# Shaping a minibinder against a MarR family regulator

The target, a MarR family winged helix-turn-helix transcriptional regulator from Ornithinimicrobium, has the sequence MDTAIADLDEAVVGFRAATQRPAYRQRLLKDIDFEGGIASLRLMRSVERESADGTGPSIRQVATDLGVEHSTASRSVDALVRADMLSRSRCSDDQRQTRLHLTERGRASLEATTARRQEVLASLVDDWDEADVHTLTRLLDRLRHGFDEEFGRR

The starting binder, a 90-residue miniprotein, has the sequence SSAAEKIEDRLHFLKLESQLYNDDLAEKYRALMEQARRLLEEYAGDEDALDALAEFVDEKADEIAENGDDFDLSGDLGEEFIEFYRRRRR

A model of the two together, with the target as the first chain:
């Protein structure tokens, strides 16, 4: 048990580090004419994720979802709006009602990086038994649910 | 200028990245941001230099991500940038 948990911890840390490698980031950003990098795409994905029922999120909701400071999210949103990746809408009487939306360019960029990430995954598991891929997915979902229950998504 | 705005946006995105992925490396990303802001002011009005600075910042951010705790930002990035910019123009 103790050895298995230590091995799991090392595997999780190692996988996180691997997704931060420049070669992987470059593969995901290939042909995307946008200077914000992977972190910006995570912010945009948060906007998409928090847009349930067609209502866009506020900057505060995005900051909470990402676990970042509100000021950091706000400045990043400003840059993404200037880059035509996000747009704002708001009530005329209340700036707290500012809502964020993906532009068509932003949505296309997210779709392109998703496709590239899936290509990388397909390449990495190309010689795996399909049952093992399914099992890994199920176990990762189970672990993620445990985190969500213990610490919340927000 | 457009180049200066691009550098400012990159610095804001670098801060976002430090908060999302690399809490243990936050000091290194902050030090990079601080030195990059000094270079932005030093080369204000020089669009070629500022374009090169944006590329240099990206390269250093990648080195931080690649090397983690082994990466040393105690050196003078200004001298490294001068050499980077000289090579870029050649």
């Amino acid at each position: 048990m103790d050895t298995a948990i230590a091995d799991l911890d090392e595997a999780v840390v190692g996988f996180r580090a691997a997704t931060q490698r420049p070669a992987y980031r470059q593969r995901l950003l290939k042909d995307i004419d946008f200077e914000g990098g992977i972190a910006s795409l995570r912010l945009m994905r948060s906007v998409e994720r928090e847009s349930a029922d067609g209502t866009g999120p506020s900057i505060r909701q995005v900051a909470t979802d990402l676990g970042v400071e509100h000021s950091t999210a706000s400045r990043s949103v400003d840059a993404l709006v200037r880059a035509d990746m996000l747009s704002r809408s708001r009530c005329s009487d209340d700036q707290r009602q500012t809502r964020l939306h993906l532009t068509e360019r932003g949505r296309a960029s997210l779709e392109a990086t998703t496709a590239r990430r899936q290509e990388v995954l397909a390449s990495l598991v190309d010689d795996w038994d399909e049952a093992d891929v399914h099992t890994l997915t199920r176990l990762l979902d189970r672990l993620r649910h445990g985190f969500d229950e213990e610490f919340g998504r927000r | 200028s457009s180049a200066a705005e691009k550098i400012e946006d990159r610095l804001h995105f670098l801060k976002l990245e430090s908060q999302l992925y690399n809490d243990d490396l936050a000091e290194k990303y902050r030090a990079l941001m601080e030195q990059a802001r000094r270079l932005l002011e030093e080369y204000a009005g020089d669009e070629d230099a500022l374009d090169a600075l944006a590329e240099f910042v990206d390269e250093k951010a990648d080195e931080i991500a690649e090397n983690g705790d082994d990466f040393d930002l105690s050196g003078d990035l200004g001298e490294e940038f001068i050499e980077f910019y000289r090579r870029r123009r050649r």

The site is mostly helical. The binder's first helix lies across nonpolar target residues, including A39, L43, V68, A79 and L80, bordered by the charged R25, E35, R42, E69, R75 and R82. Every structure and outcome here comes from computer prediction, not from experiment.

Each candidate mutates the reference, the best design so far, and is compared with it. Residues belong to the binder unless assigned to the target.

## The first helix and its flanks

The first candidate combines H12->A in the first helix with N22->D in the following loop, and is predicted to be strongly beneficial. Alanine keeps histidine's contact with target R75, and its backbone adds a hydrogen bond to target S76. Residue 22 only grazes target R16 in either form. A smaller side chain at 12 may let the helix sit closer, although the two effects cannot be separated. This becomes the reference.

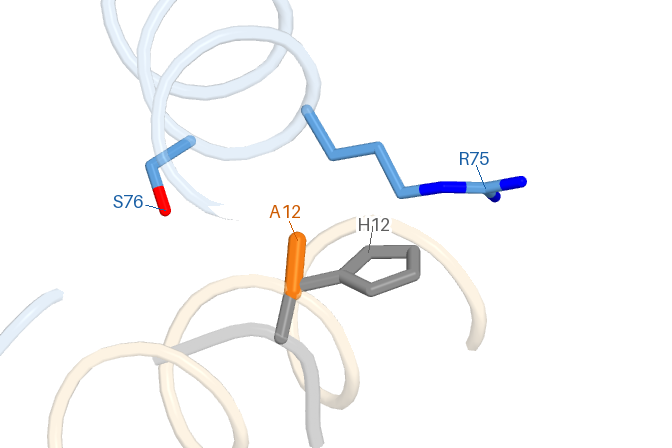
H12->A beside target R75 and S76, with the old side chain gray, the new one orange and target residues blue. Each close-up shows one of several predicted models, with close polar atoms joined by dashes; the discussion ignores those that don't recur across predictions.

R10->F with L25->K, in the second helix, gives a much poorer predicted binder, with no reliable placement on the target. Phenylalanine cannot reproduce the salt bridge from R10 to target E35, and lysine puts a positive charge where leucine brushed target R25. Either could be responsible, and neither is kept.

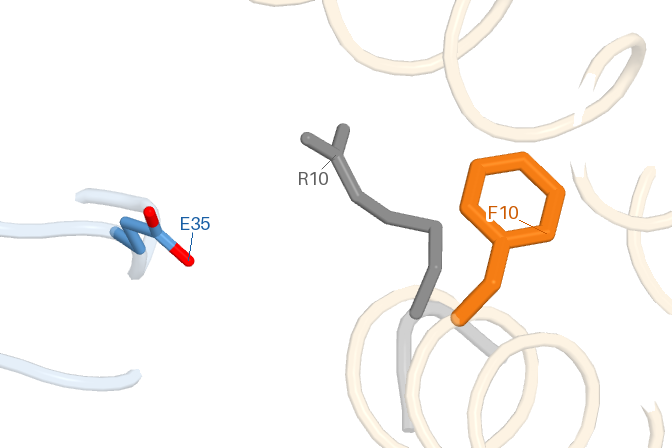
R10->F with target E35.

Together, E5->Q and Q19->H are predicted to stabilize the complex. Residue 5 still rests against target R82. Histidine retains contact with target V68 but gives up glutamine's hydrogen bonds to target E69 and T72. Meanwhile, E17 gains a hydrogen bond to the backbone of target I38, and L20 reaches that residue too. The helix may be settling differently, since the mutated positions do not explain the gain. Both mutations carry forward.

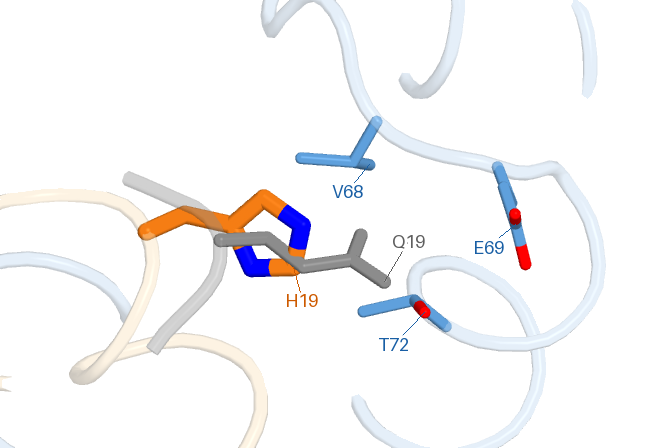
Q19->H near target V68, E69 and T72.

Pairing R10->H with A65->M, in the third helix, is predicted to be severely damaging, and the binding mode becomes uncertain. In the reference, R10 hydrogen-bonds to the backbone of target E35, while A65 just reaches target P22 and Q26. Histidine may be too short, or methionine too bulky. The reference stands.

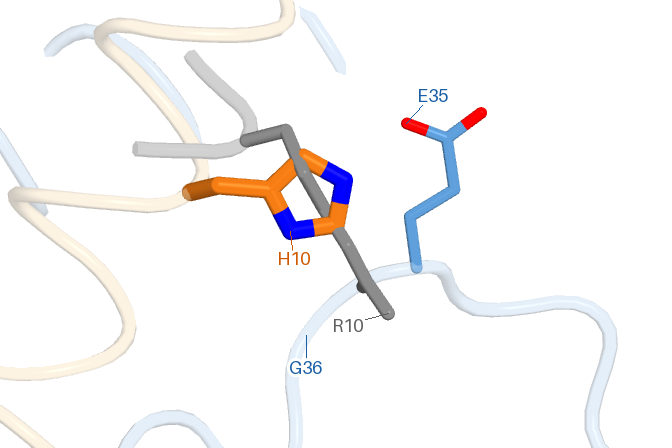
R10->H, laid onto the earlier design's pose, with target E35 and G36.

## The middle of the helix

L16->F and E17->D are predicted to destabilize the complex greatly. Phenylalanine keeps leucine's contacts with target A39 and L43 and adds target S40, V68, T72 and S76, so touching more is not necessarily fitting better. The shorter aspartate preserves the hydrogen bonds to the target backbone but loses the salt bridge to target R25. Crowding and lost reach are both plausible causes, and the pair is discarded.

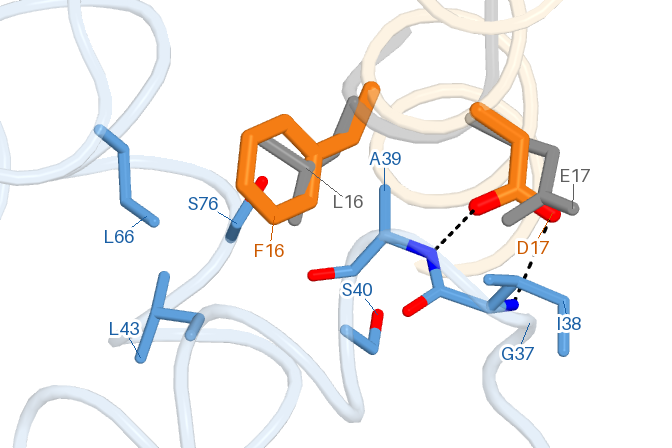
L16->F and E17->D among target G37, I38, A39, S40, L43, L66 and S76.

On its own, E17->Y is predicted to be advantageous. Glutamate's salt bridge to target R25 and its hydrogen bonds to the backbone of target I38 and A39 disappear. Tyrosine instead lies against all three residues and hydrogen-bonds to target R25, while Y21 moves from target Q20 to target I38 and A39. A ring with a polar tip seems well suited to this partly nonpolar, partly charged patch. The candidate becomes the reference.

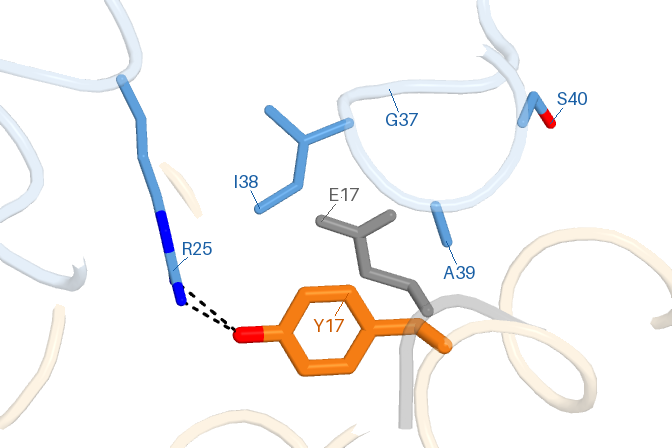
E17->Y with target R25, G37, I38, A39 and S40.

Reverting H19->Q alongside L25->S yields a better predicted binder. In the reference, histidine engages only target T72. Glutamine hydrogen-bonds to that threonine and to both the side chain and backbone of target E69, and it also touches target V68. Serine gives up leucine's marginal contact with target R25, and D22 forms a salt bridge with target R16. The restored polar network may help, but its share is unknown. Both mutations are adopted.

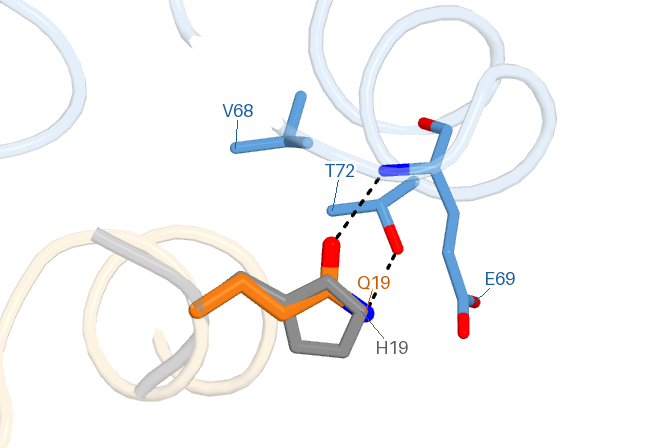
H19->Q beside target V68, E69 and T72.

The combination of D9->H and K15->D is predicted to be deleterious. Histidine still touches target A79 and R82 but lacks aspartate's salt bridge to the arginine. D15 adds a salt bridge to target R75 and a hydrogen bond to target T72, which lysine merely touched, while Q19 loses a hydrogen bond to target E69. The new bonds apparently do not repay the losses, so the reference is retained.

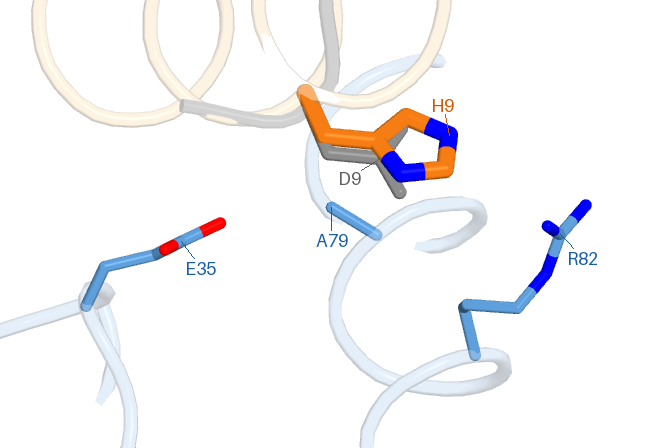
D9->H with target E35, A79 and R82.

With F13->N and L16->Y, predicted binding is far poorer and no dependable pose emerges. In the reference, F13 spans target E35, G36, S40, A79 and L80, and L16 meets target A39, L43 and T72. A small amide probably leaves the first patch underfilled, while tyrosine may overfill the second. Neither mutation is kept.

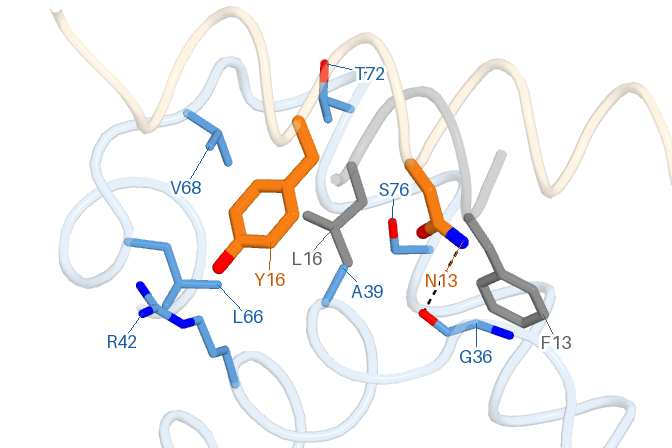
L16->Y and F13->N amid target G36, A39, R42, L66, V68, T72 and S76.

K15->R with L16->Y is predicted to be highly damaging. Arginine has only a faint version of lysine's contact with target T72. Tyrosine reaches beyond leucine's partners to target L66, V68 and S76 and hydrogen-bonds to the backbone of target A39 and L43. However, Y17 and Y21 both lose target I38, and F13 loses target S40, suggesting that the ring displaces its neighbors. The pair is dropped.

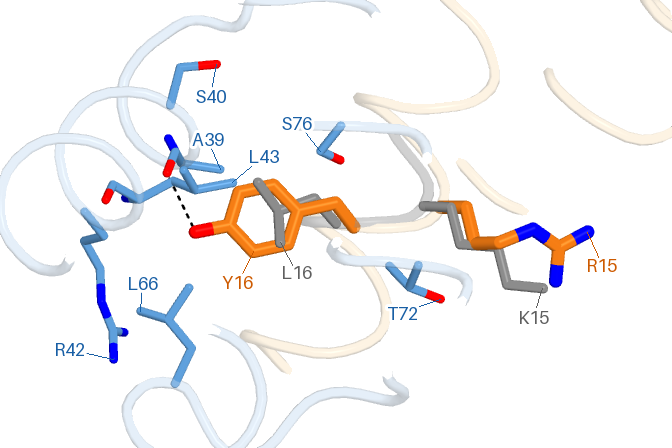
L16->Y and K15->R with target A39, S40, R42, L43, L66, T72 and S76.

## The rim and the nonpolar center

E66->S, in the third helix, is predicted to be neutral. Glutamate rests against target Q26 and hydrogen-bonds to it through the binder's backbone, and serine also forms a hydrogen bond with that residue. The long acidic side chain seems dispensable, but without a gain the reference stays.

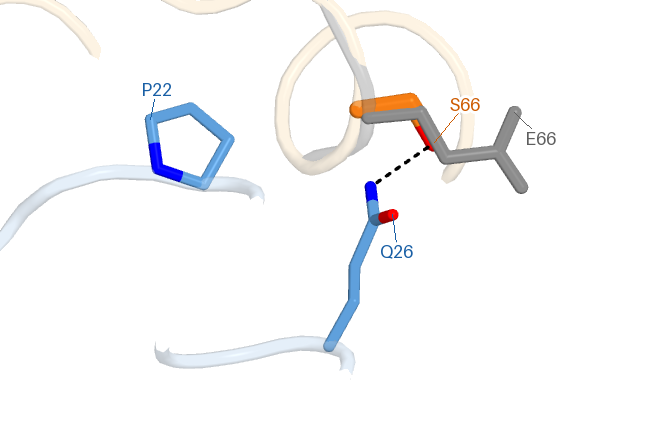
E66->S near target P22 and Q26.

A large predicted destabilization follows F13->L with L16->P, and the binder cannot be placed with confidence. Leucine offers less surface than phenylalanine to the patch around target A79 and L80. Proline, replacing the leucine beside target L43, lacks a backbone NH and is likely to distort the helix. Both are set aside.

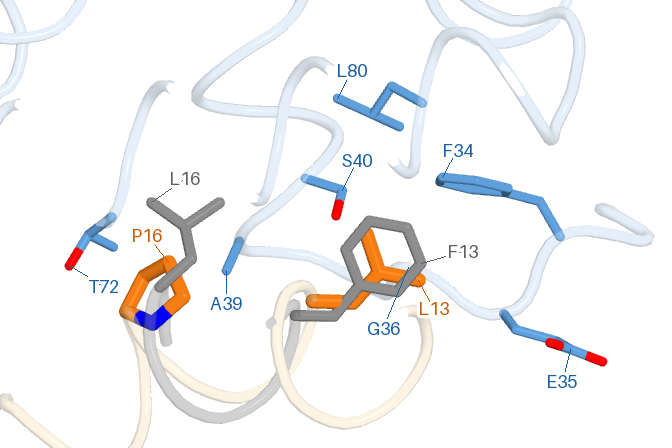
F13->L and L16->P, laid onto the earlier design's pose, with target F34, E35, G36, A39, S40, T72 and L80.

Q19->K is predicted to be tolerated, with essentially no change. Lysine only skims target V68 and T72 and makes none of glutamine's hydrogen bonds, and the salt bridge from D22 to target R16 also disappears. Those interactions therefore look less essential than their neat geometry suggests. Q19 remains in the reference.

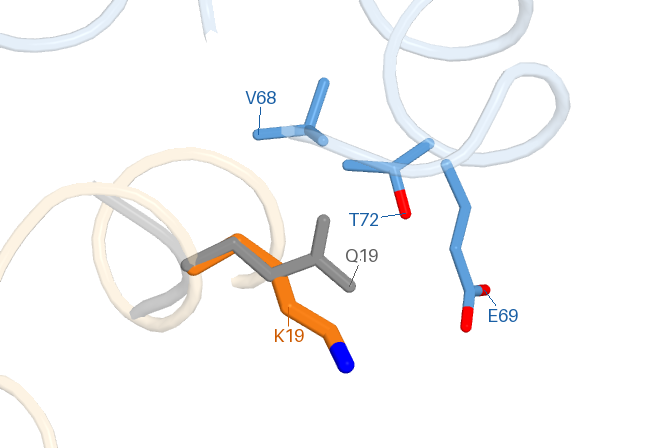
Q19->K beside target V68, E69 and T72.

Shortening Q19->N together with the loop mutation D23->N produces a poorer predicted binder. N19 touches target V68 and T72 without the hydrogen bonds. N23 trades a salt bridge with target R25 for a glancing contact with target Q20, and D22 loses target R16. Because lysine at 19 shed the same hydrogen bonds harmlessly, the lost charge at 23 is a reasonable, though unproven, suspect. The reference holds.

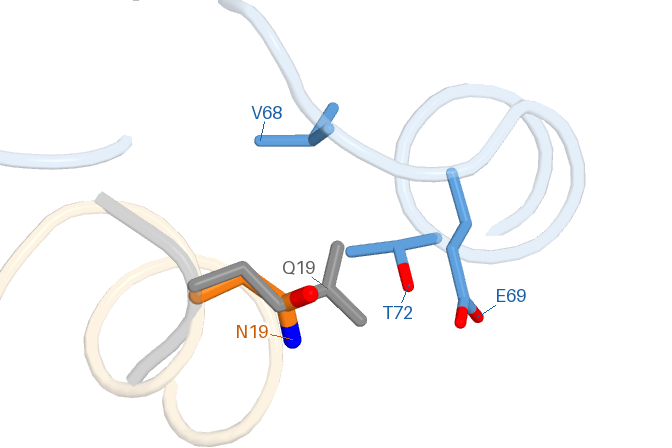
Q19->N with target V68, E69 and T72.

R10->Q plus L20->R is predicted to be strongly deleterious. Glutamine loses what is by now only a slight contact with target E35. L20 nestles among target A39, R42, L66 and V68, whereas arginine keeps its packing only with target L66 and brings a positive charge close to target R42. Repulsion and lost packing offer a likely explanation, and neither mutation is retained.

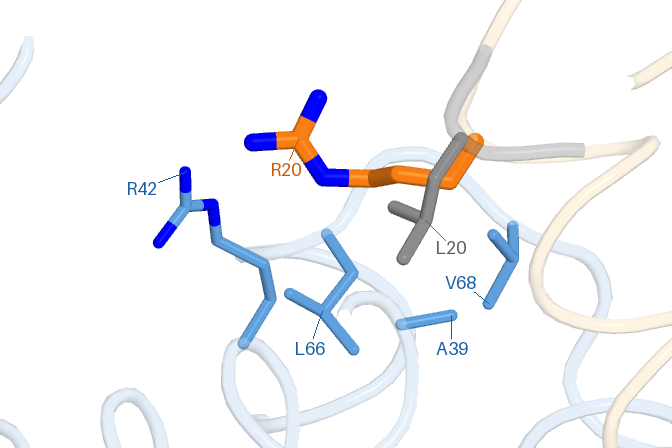
L20->R among target A39, R42, L66 and V68.

K15->T and D58->E leave predicted binding about the same. Threonine touches target T72 as lysine did, and residue 58, in the third helix, remains a negative charge near the negative target E35. D22 again loses its salt bridge without evident cost. The reference is unchanged.

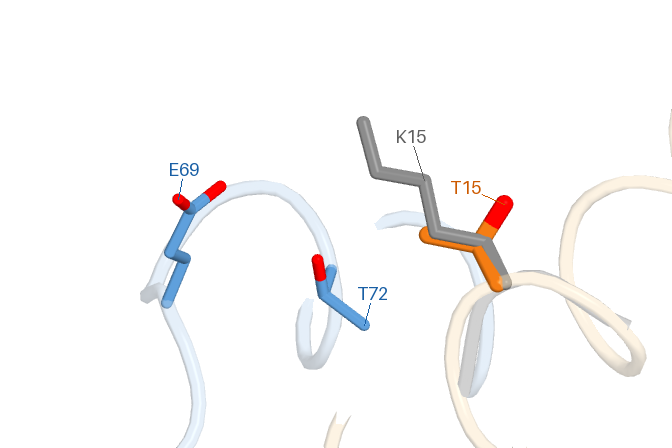
K15->T near target E69 and T72.

The candidate carrying R10->H and L16->V is predicted to destabilize the complex. Histidine lacks arginine's light contact with target E35. Valine reaches the same target residues as leucine, but Y17 and L20 both lose target A39. Its shorter, beta-branched side chain may fill the space less well and is less favorable in a helix. The pair is not adopted.

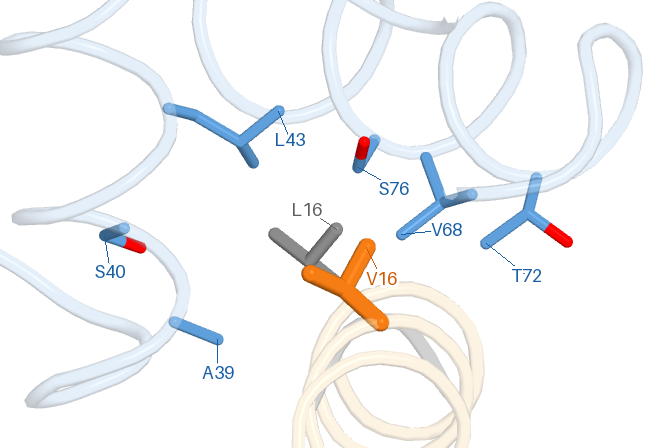
L16->V with target A39, S40, L43, V68, T72 and S76.

Reverting Y17->E alone is predicted to be very damaging. Glutamate touches only target A39, losing tyrosine's contacts with target R25 and I38 without recovering its former salt bridge. Y21 also loses target A39, and D23 loses target R25. Tyrosine thus appears to organize its neighbors as well, and it stays.

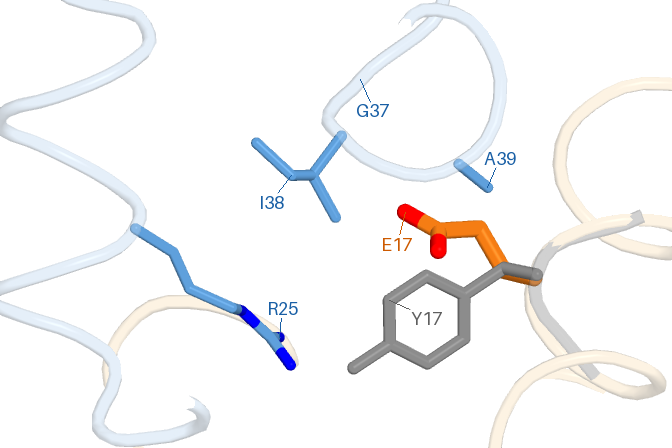
Y17->E beside target R25, G37, I38 and A39.

## What the target asks of a binder

The best design carries E5->Q, H12->A, E17->Y, N22->D and L25->S. It has a confidently modelled interface and is a far better predicted binder than the start.

Its sequence is SSAAQKIEDRLAFLKLYSQLYDDDSAEKYRALMEQARRLLEEYAGDEDALDALAEFVDEKADEIAENGDDFDLSGDLGEEFIEFYRRRRR

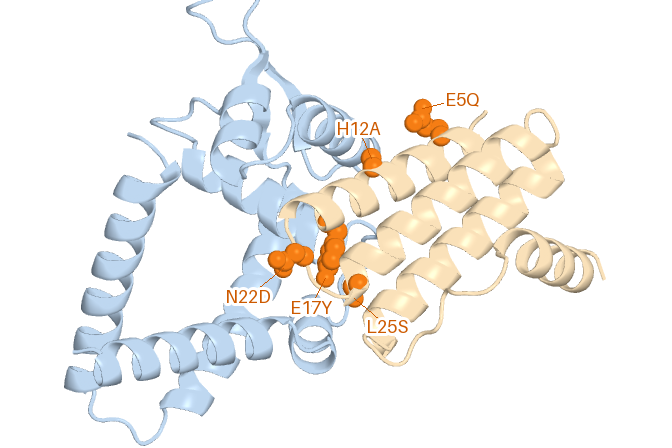
The final complex, with the target pale blue, the binder pale orange and side chains that differ from the start as orange spheres.

The predictions favor a helix presenting F13, L16, Y17 and L20. The clearest case is tyrosine at 17, tested alone in both directions, which covers target I38 and A39 while hydrogen-bonding to target R25. Paired mutations suggest, less directly, a large aromatic at 13, leucine at 16 and 20, and a small residue at 12.

Around this center, the predictions favor keeping aspartates at 9 and 23, facing target R82 and R25. R10 is also worth retaining, since every candidate replacing it fares worse, although each carries another mutation. Positions 15, 19, 58 and 66 accept at least some substitutions.

The modelled results argue against rings, proline or valine at 16, and against a positive charge at 20 beside target R42. They also caution against choosing a side chain simply because it makes more contacts.